# Fitting a minibinder to a TusA family sulfurtransferase

The surface covered by the binder consists of two helical stretches and a short loop, where nonpolar side chains lie among charged and polar ones. It belongs to a TusA family sulfurtransferase from Alphaproteobacteria.

Target sequence: MGCARGQRSRTIYWNIVPVSSAEIPPTVSVVTLDITDDVCPMTFVRTRIELDRLPADGVLVVLLADGEPLENVPRSAAELGYRVDPPEPHPPGSGIWRITIRHHPQATSGG

Starting minibinder, 93 residues: MLEEFKKKARKVWKKIAKISDNDPEEAKKVAEKFFDDFSKKTRKKNSSLSWKDYNKIANYFYKFYKAFLEFFSKSKKEKKKLFKEILDYIDKI

The predicted pose of the binder on its target:
């Protein structure tokens, strides 16, 4: 027969902050598409297919070759209304570039 | 170039529909080869297309490639409907 009673944990819940949404790393859906072996227009075609499937808060990362893909794919995505970050070498000197595409955030959610 | 694309696209889609039930992986390879070969042909001929012409070709490729991908994700009934829609589109362009 146990006699444990009358004690209570007075531990302050200072470290159990409801950080459920603020502390969690971005839960943004990130899709990576490698088209380094494709030639235009299939470079854009594959990119557009993935953009069609991209959730509203998702991010599409595209790996592509220098030259026509780097010139055409970002331009095409921008003309379709997507937000396209400046291309970044991936890595420098490789001939491979990375672009990040997402739905444009200009949709006036607040009016 | 557009008429050549339409003629080949029509043939490839008929072949894909014929073999897709028995060998879907071969059907996918046939489709991928068509798009790859025609992209290379489009680019290889001097690469001097204006942006407007390039964009027009790219949009045709997009519609056909999208239809191909959706074809394999659809039920058999929906596959037949999609196949007919694509053939009709080819006739219109």
């Amino acid at each position: 027969m146990g006699c444990a009673r009358g004690q209570r944990s007075r531990t302050i819940y200072w470290n159990i902050v409801p950080v459920s949404s603020a502390e969690i790393p971005p839960t943004v859906s990130v899709v990576t598409l490698d088209i380094t072996d494709d030639v235009c227009p299939m470079t854009f075609v594959r990119t557009r297919i993935e953009l069609d499937r991209l959730p509203a808060d998702g991010v599409l990362v595209v790996l592509l070759a220098d030259g026509e893909p780097l010139e055409n794919v970002p331009r095409s995505a921008a003309e379709l209304g997507y937000r396209v970050d400046p291309p970044e070498p991936h890595p420098p000197g490789s001939g491979i570039w990375r672009i990040t595409i997402r739905h444009h955030p200009q949709a006036t959610s607040g009016g | 170039m557009l008429e050549e694309f339409k003629k080949k696209a029509r043939k490839v889609w008929k072949k894909i529909a014929k073999i897709s039930d028995n060998d879907p992986e071969e059907a996918k390879k046939v489709a991928e080869k068509f798009f790859d070969d025609f992209s290379k042909k489009t680019r290889k001929k001097n690469s001097s297309l204006s942006w407007k012409d390039y964009n027009k070709i790219a949009n045709y490729f997009y519609k056909f490639y999208k239809a191909f991908l959706e074809f394999f994700s659809k039920s058999k009934k929906e596959k037949k409907k999609l196949f007919k829609e694509i053939l009709d589109y080819i006739d219109k362009i």

All structures and effects described here are computed by a predictive model, and none is measured.

At the start, the binder's third helix supplies most of the interface, from Trp51 to Leu69, while its second helix reaches the target's Met42, Arg46 and Glu68. Each new design edits the best binder so far, called the working design, and is compared with it.

## Along the target helix from Pro41 to Asp52

According to the structural model, E32V/D36R decreases binding to the target. In the binder's second helix, Glu32 forms a salt bridge with target Arg46, whereas neither Val32 nor Arg36 finds a lasting partner. Binder Tyr65 also loses its hydrogen bond to Arg46. Removing acids and adding a positive charge near an arginine is plausibly unfavorable, although the effects of the two edits cannot be separated. Both are set aside.

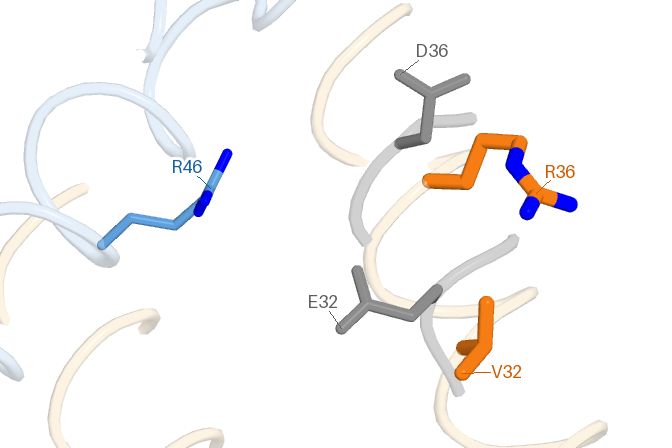
E32V/D36R beside target Arg46, with old side chains in gray, new ones in orange and the target's residue in blue. Only one of the repeated predictions is pictured each time, with dashes for its possible hydrogen bonds; a bond that most other predictions lack is treated as absent in the text.

The F61N/K66M variant is predicted to bind the target far worse. In the third helix, Phe61 rests against the target's Pro41 and Met42, while Lys66 lies along target Ile49 and pairs with Asp52. The edits remove both a nonpolar ring and a complementary charge, and the model can no longer place the binder reliably. Either loss could be responsible, and the starting sequence remains the working design.

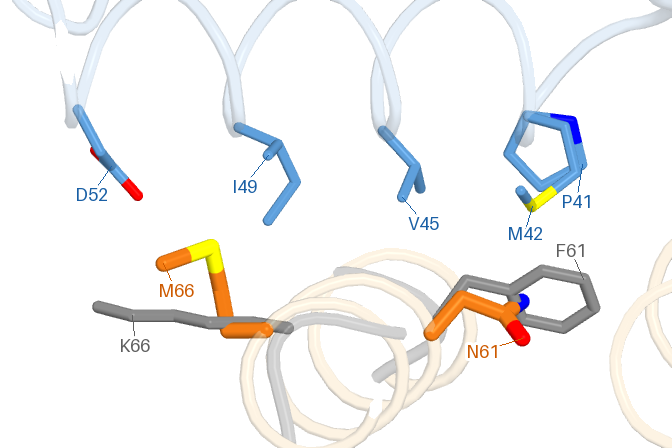
F61N/K66M superimposed on the earlier design's pose, with target Pro41, Met42, Val45, Ile49 and Asp52.

## Around the target's Pro41 and Met42

The A58Q variant is expected to gain affinity for the target. Ala58, in the third helix, touches only target Phe44. The longer glutamine keeps that contact, reaches Pro41 and hydrogen-bonds to Ser76, spanning both target helices. Nearby, binder Tyr54 gains a hydrogen bond to target Asn72 but leaves Cys40, and binder Trp51 leaves target Ser76. The added reach and polar tip appear to outweigh these losses, and A58Q enters the working design.

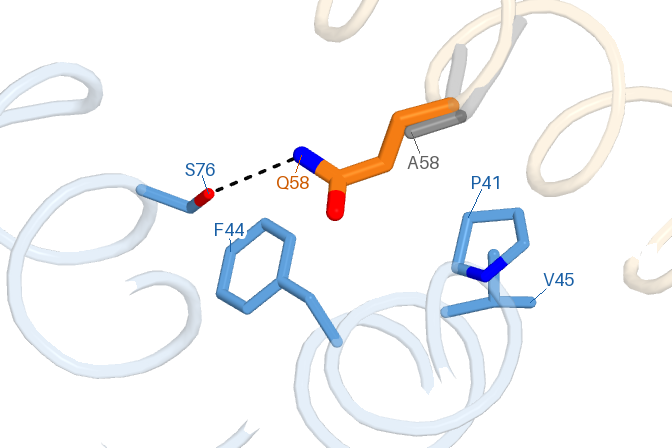
A58Q among target Pro41, Phe44, Val45 and Ser76.

In the model, N46F decreases binding. Asn46, in the binder's second helix, hydrogen-bonds to target Glu68; phenylalanine cannot do so and leans on Pro41 instead. The salt bridge from binder Arg43 to Glu68 disappears, as does the hydrogen bond from binder Tyr54 to target Asn72, and binder Asp36 approaches the like-charged target Asp38. New contacts, including binder Lys40 against target Val39, seem too little to repay this polar disruption. Asn46 stays.

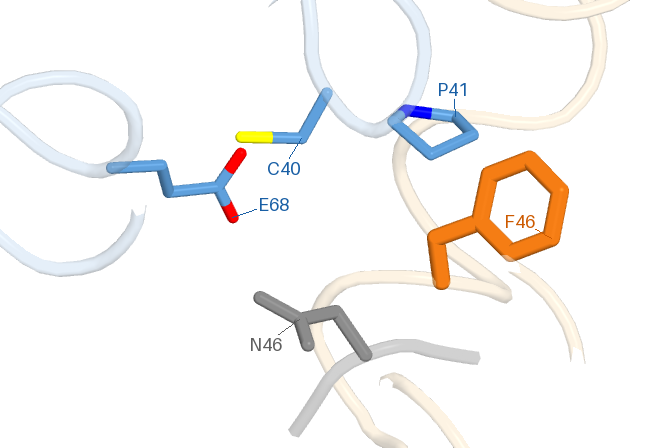
N46F beside target Cys40, Pro41 and Glu68.

The F35Y variant is computed to bind the target worse. Either ring at this second-helix position lies against target Met42, and the design even recovers contacts from binder Glu32 to target Arg46 and from binder Tyr54 to target Cys40. The contacts therefore do not explain the decline, although a hydroxyl could be costly to bury beside methionine. Phe35 is retained.

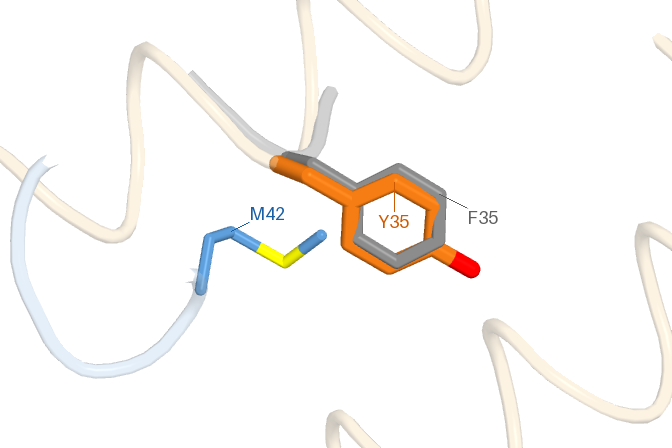
F35Y next to target Met42.

The F61M variant is predicted to gain affinity. Methionine covers the same target residues as phenylalanine, Pro41 and Met42, and the only other change is that binder Tyr65 loses some packing against target Arg46. The contacts offer no clear cause, but a flexible nonpolar chain may fit this patch more comfortably than a rigid ring. The working design now carries A58Q/F61M.

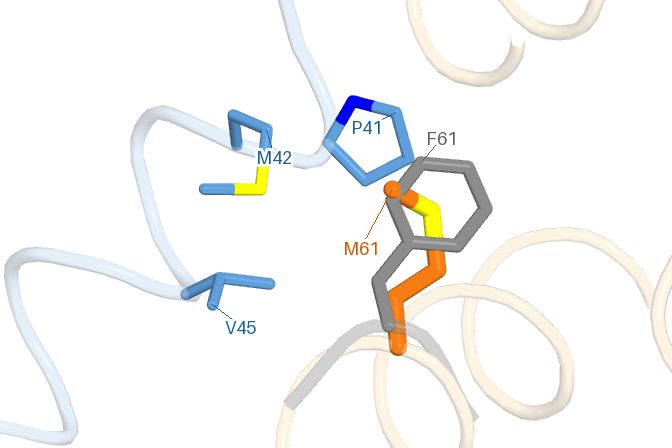
F61M with target Pro41, Met42 and Val45.

## Beside the target's Ile49 and Asp52

According to the model, K66Y greatly decreases binding. Lysine suits this site in two ways: its hydrocarbon stem lies against target Ile49, and its charged tip pairs with Asp52. With tyrosine, no dependable bound arrangement emerges. The lost charge, the added bulk or both may be responsible, and Lys66 stays.

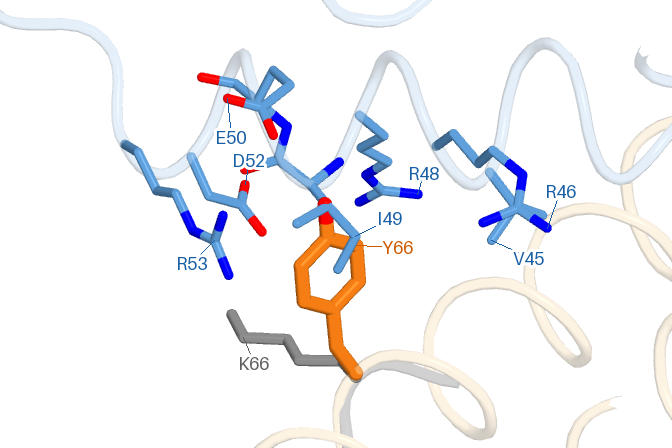
K66Y superimposed on the earlier design's pose, with target residues including Arg48, Ile49, Asp52 and Arg53.

The Y62H variant is predicted to bind far worse. Tyr62, one helical turn from binder Lys66, spreads across the target's Val45, Arg48, Ile49 and Asp52 and hydrogen-bonds to the aspartate. The histidine design cannot be positioned with confidence and is dropped. Its smaller, more polar ring probably covers this surface poorly.

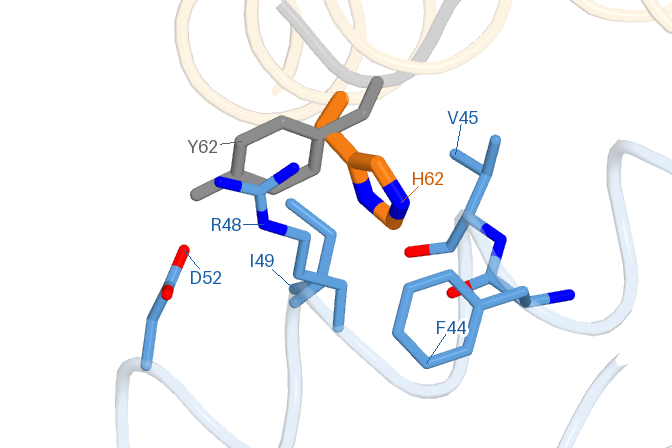
Y62H overlaid on the earlier design's pose, near target Val45, Arg48, Ile49 and Asp52.

## The target helix from Glu68 to Glu79

The W51E variant is expected to lose affinity. Trp51, early in the binder's third helix, lies over the target's Asn72, Arg75 and Glu79 and donates a hydrogen bond to Glu79. Glutamate gives up that broad contact and brings a negative charge close to Glu79, where repulsion is likely. Trp51 is kept.

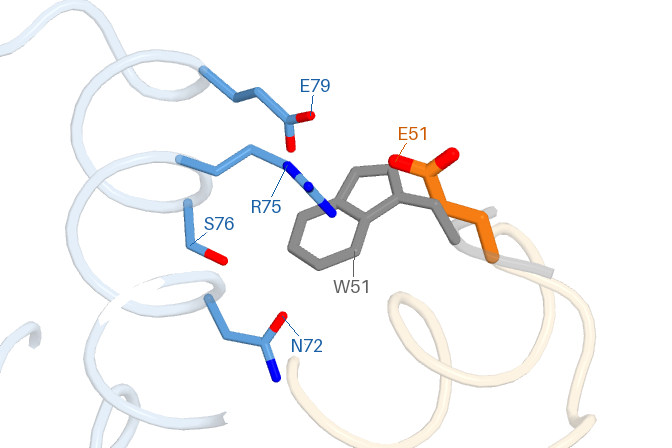
W51E facing target Asn72, Arg75, Ser76 and Glu79.

In the structural model, Y54H sharply decreases binding. On the next turn of the binder's helix, Tyr54 contacts target Pro41 and Asn72 and hydrogen-bonds to the latter. Histidine only grazes the target's Cys40, Glu68 and Asn72. In this working design, the shorter side chain apparently fails to settle against the surface, and the edit is not adopted.

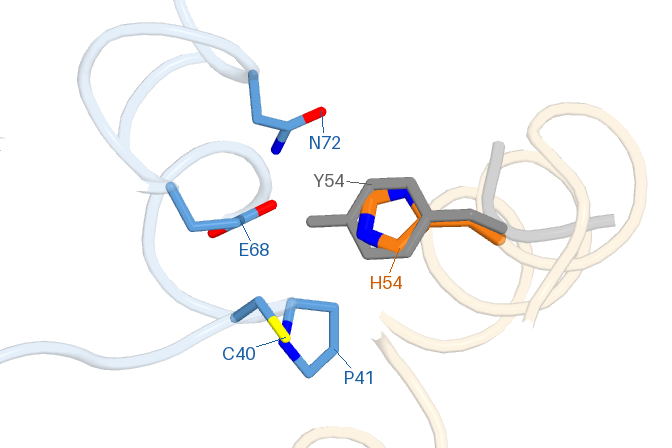
Y54H with target Cys40, Pro41, Glu68 and Asn72.

## Over the target's Val45 and Ile49

The Y65N variant is computed to bind far worse. Tyr65, in the third helix, covers the target's Met42, Val45 and Ile49 while hydrogen-bonding to Arg46. With asparagine, the binder's placement becomes uncertain. A short polar amide presumably cannot replace a ring across this nonpolar stretch, and Tyr65 remains.

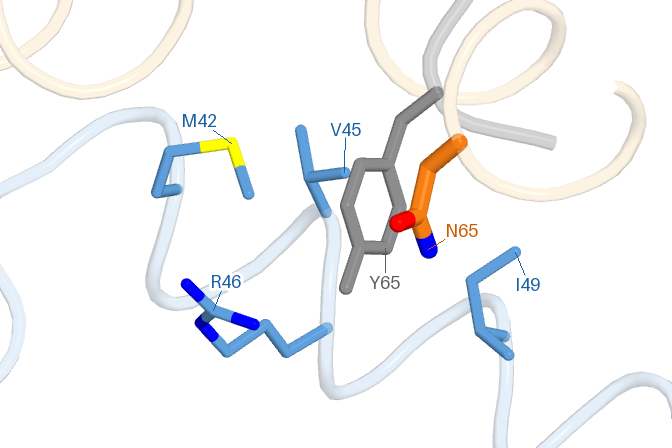
Y65N superimposed on the earlier design's pose, with target Met42, Val45, Arg46 and Ile49.

The Y62F variant is expected to keep roughly the affinity of the working design. Phenylalanine loses the hydrogen bond to target Asp52 but still covers Val45, Arg48 and Ile49. Meanwhile, binder Ser39 settles against target Met42 and hydrogen-bonds to its backbone. Comparison with Y62H suggests that the nonpolar ring matters more than the hydroxyl, though the serine contact may offset a loss. With no clear gain, Tyr62 stays.

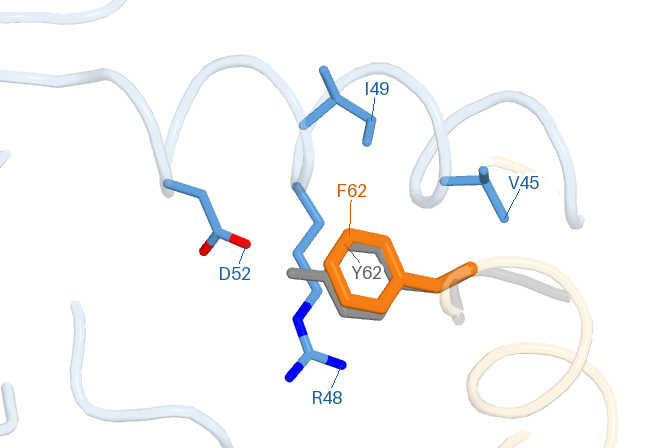
Y62F against target Val45, Arg48, Ile49 and Asp52.

## The Met42 and Asn72 patches and the binder's scaffold

According to the model, F35I/Y54I decreases binding. Ile35 still meets target Met42, but Ile54 only brushes the target's Cys40, Glu68 and Asn72. Binder Arg43 loses its salt bridge to target Glu68, and binder Trp51 its hydrogen bond to target Glu79. Extra packing by the binder's Ile57, Met61 and Tyr65 apparently does not compensate. Neither edit can be blamed alone, and neither is kept.

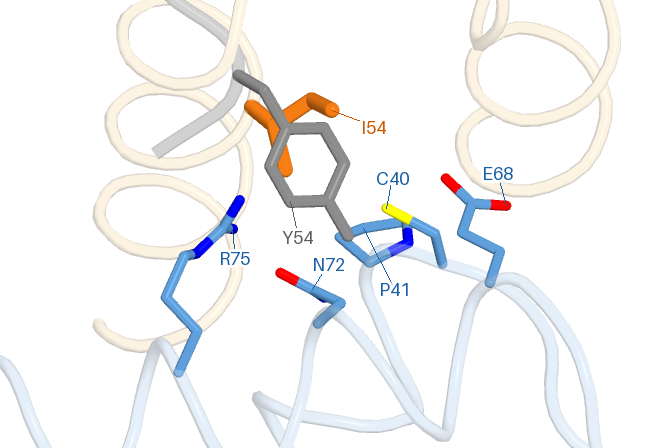
Y54I near target Cys40, Pro41, Glu68, Asn72 and Arg75.

The A9F/I16V variant is predicted to bind the target better. Both positions lie in the binder's first helix and make no sustained contact with the target before or after editing. In the second helix, however, Asp36 gains a salt bridge to target Arg46, and Ser39 a hydrogen bond to the backbone of target Met42. Binder Tyr62 loses contact with target Val45. Altered packing within the binder may adjust how its helices meet the target. The gain belongs to the pair, and both edits join the working design.

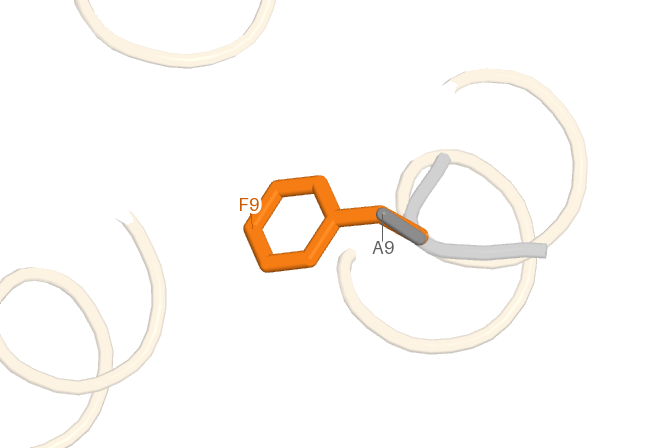
A9F with the old binder overlaid on the new pose and no target residue close enough to draw.

## The binder's aromatic face and second helix

The S39F/Y62H variant is expected to suffer a large loss of affinity. Binder Ser39 sits against the target's Val39 and Met42, and phenylalanine replaces its hydrogen-bonding hydroxyl with a bulky ring. Binder Tyr62 covers the target's Arg48, Ile49 and Asp52. The edited binder finds no convincing position and is discarded. Because Y62H alone is already very damaging in an earlier design, this result says little about S39F.

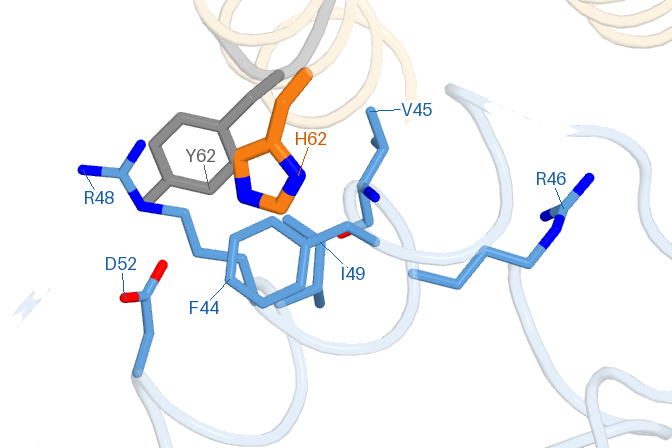
Y62H overlaid on the earlier design's pose, with target residues including Val45, Arg48, Ile49 and Asp52.

In the model, Y54H/Y65L greatly decreases binding. His54 retains target Pro41 but loses Cys40 and Asn72. Leu65 retains target Val45 and Ile49 but loses Met42 and the hydrogen bond to Arg46. Binder Ser39 also lets go of target Val39 and the Met42 backbone. Both smaller side chains cover less of the target, so this design alone cannot apportion the loss. Both tyrosines stay.

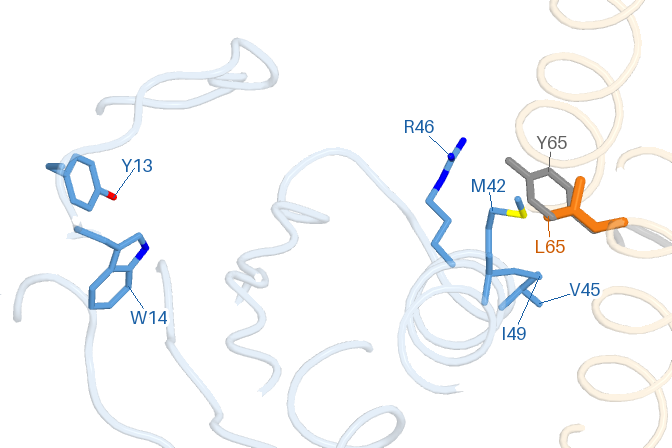
Y65L with target residues including Met42, Val45, Arg46 and Ile49.

The K28E variant is predicted to bind about as well as the working design. Neither lysine nor glutamate at this second-helix position holds a contact with the target, which probably explains why reversing the charge matters so little. The edit is not carried forward.

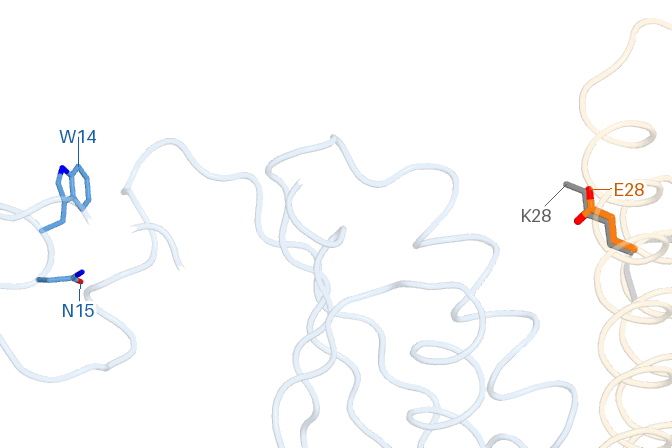
K28E with target Trp14 and Asn15.

The Y54H variant, now built on the design containing A9F/I16V, is expected to keep about the same affinity. Histidine still touches target Asn72, though without the hydrogen bond, and loses Cys40 and Pro41. The binder's Ser39 and Thr42 also lose contacts. These changes do not explain the tolerance, but the contrast with the earlier Y54H design suggests that an edit's cost depends on the surrounding sequence. The result also points to Y65L, alone or in combination, as the source of the Y54H/Y65L loss. The working design is unchanged.

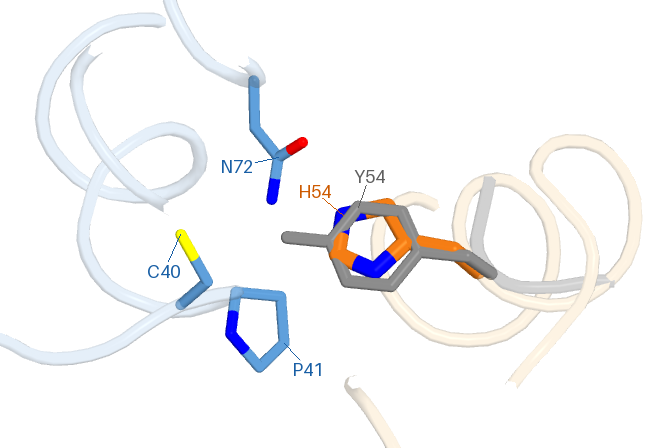
Y54H beside target Cys40, Pro41 and Asn72.

## The interface as a whole

The best design overall is A9F/I16V/A58Q/F61M. It is predicted to bind far better than the starting minibinder, with a confidently modelled interface.

Final sequence: MLEEFKKKFRKVWKKVAKISDNDPEEAKKVAEKFFDDFSKKTRKKNSSLSWKDYNKIQNYMYKFYKAFLEFFSKSKKEKKKLFKEILDYIDKI

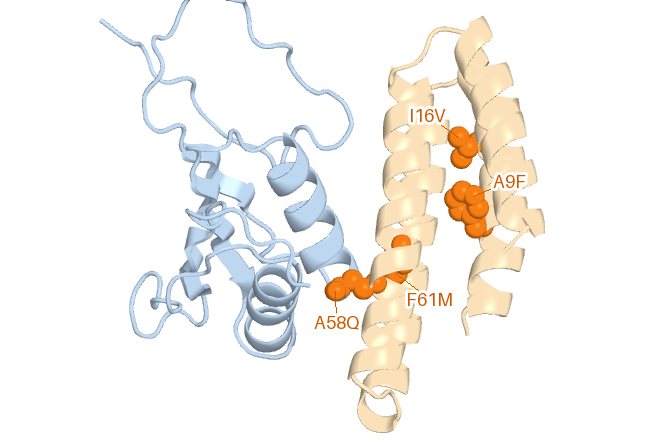
The final complex, with the target in pale blue, the binder in pale orange and the A9F/I16V/A58Q/F61M side chains as orange spheres.

The predictions favor a binder that covers the target's Pro41, Met42, Val45 and Ile49 with substantial nonpolar side chains. On the binder, this means phenylalanine over tyrosine at 35, methionine over phenylalanine at 61, tyrosine or phenylalanine at 62, and tyrosine at 65. Binder Trp51 and Tyr54 cover the neighboring target helix, with histidine tolerated at 54 in only one background, and Gln58 spans the two helices. Away from the interface, Phe9 and Val16 are favored as a pair.

Around the nonpolar center, the predictions favor complementary polar groups: binder Lys66 for target Asp52, binder Glu32 and Asp36 for target Arg46, and binder Asn46 for target Glu68. They argue against smaller polar residues at binder positions 62 and 65, aromatic replacements for its Asn46 or Lys66, an acid facing target Glu79, and giving up the acids near target Arg46.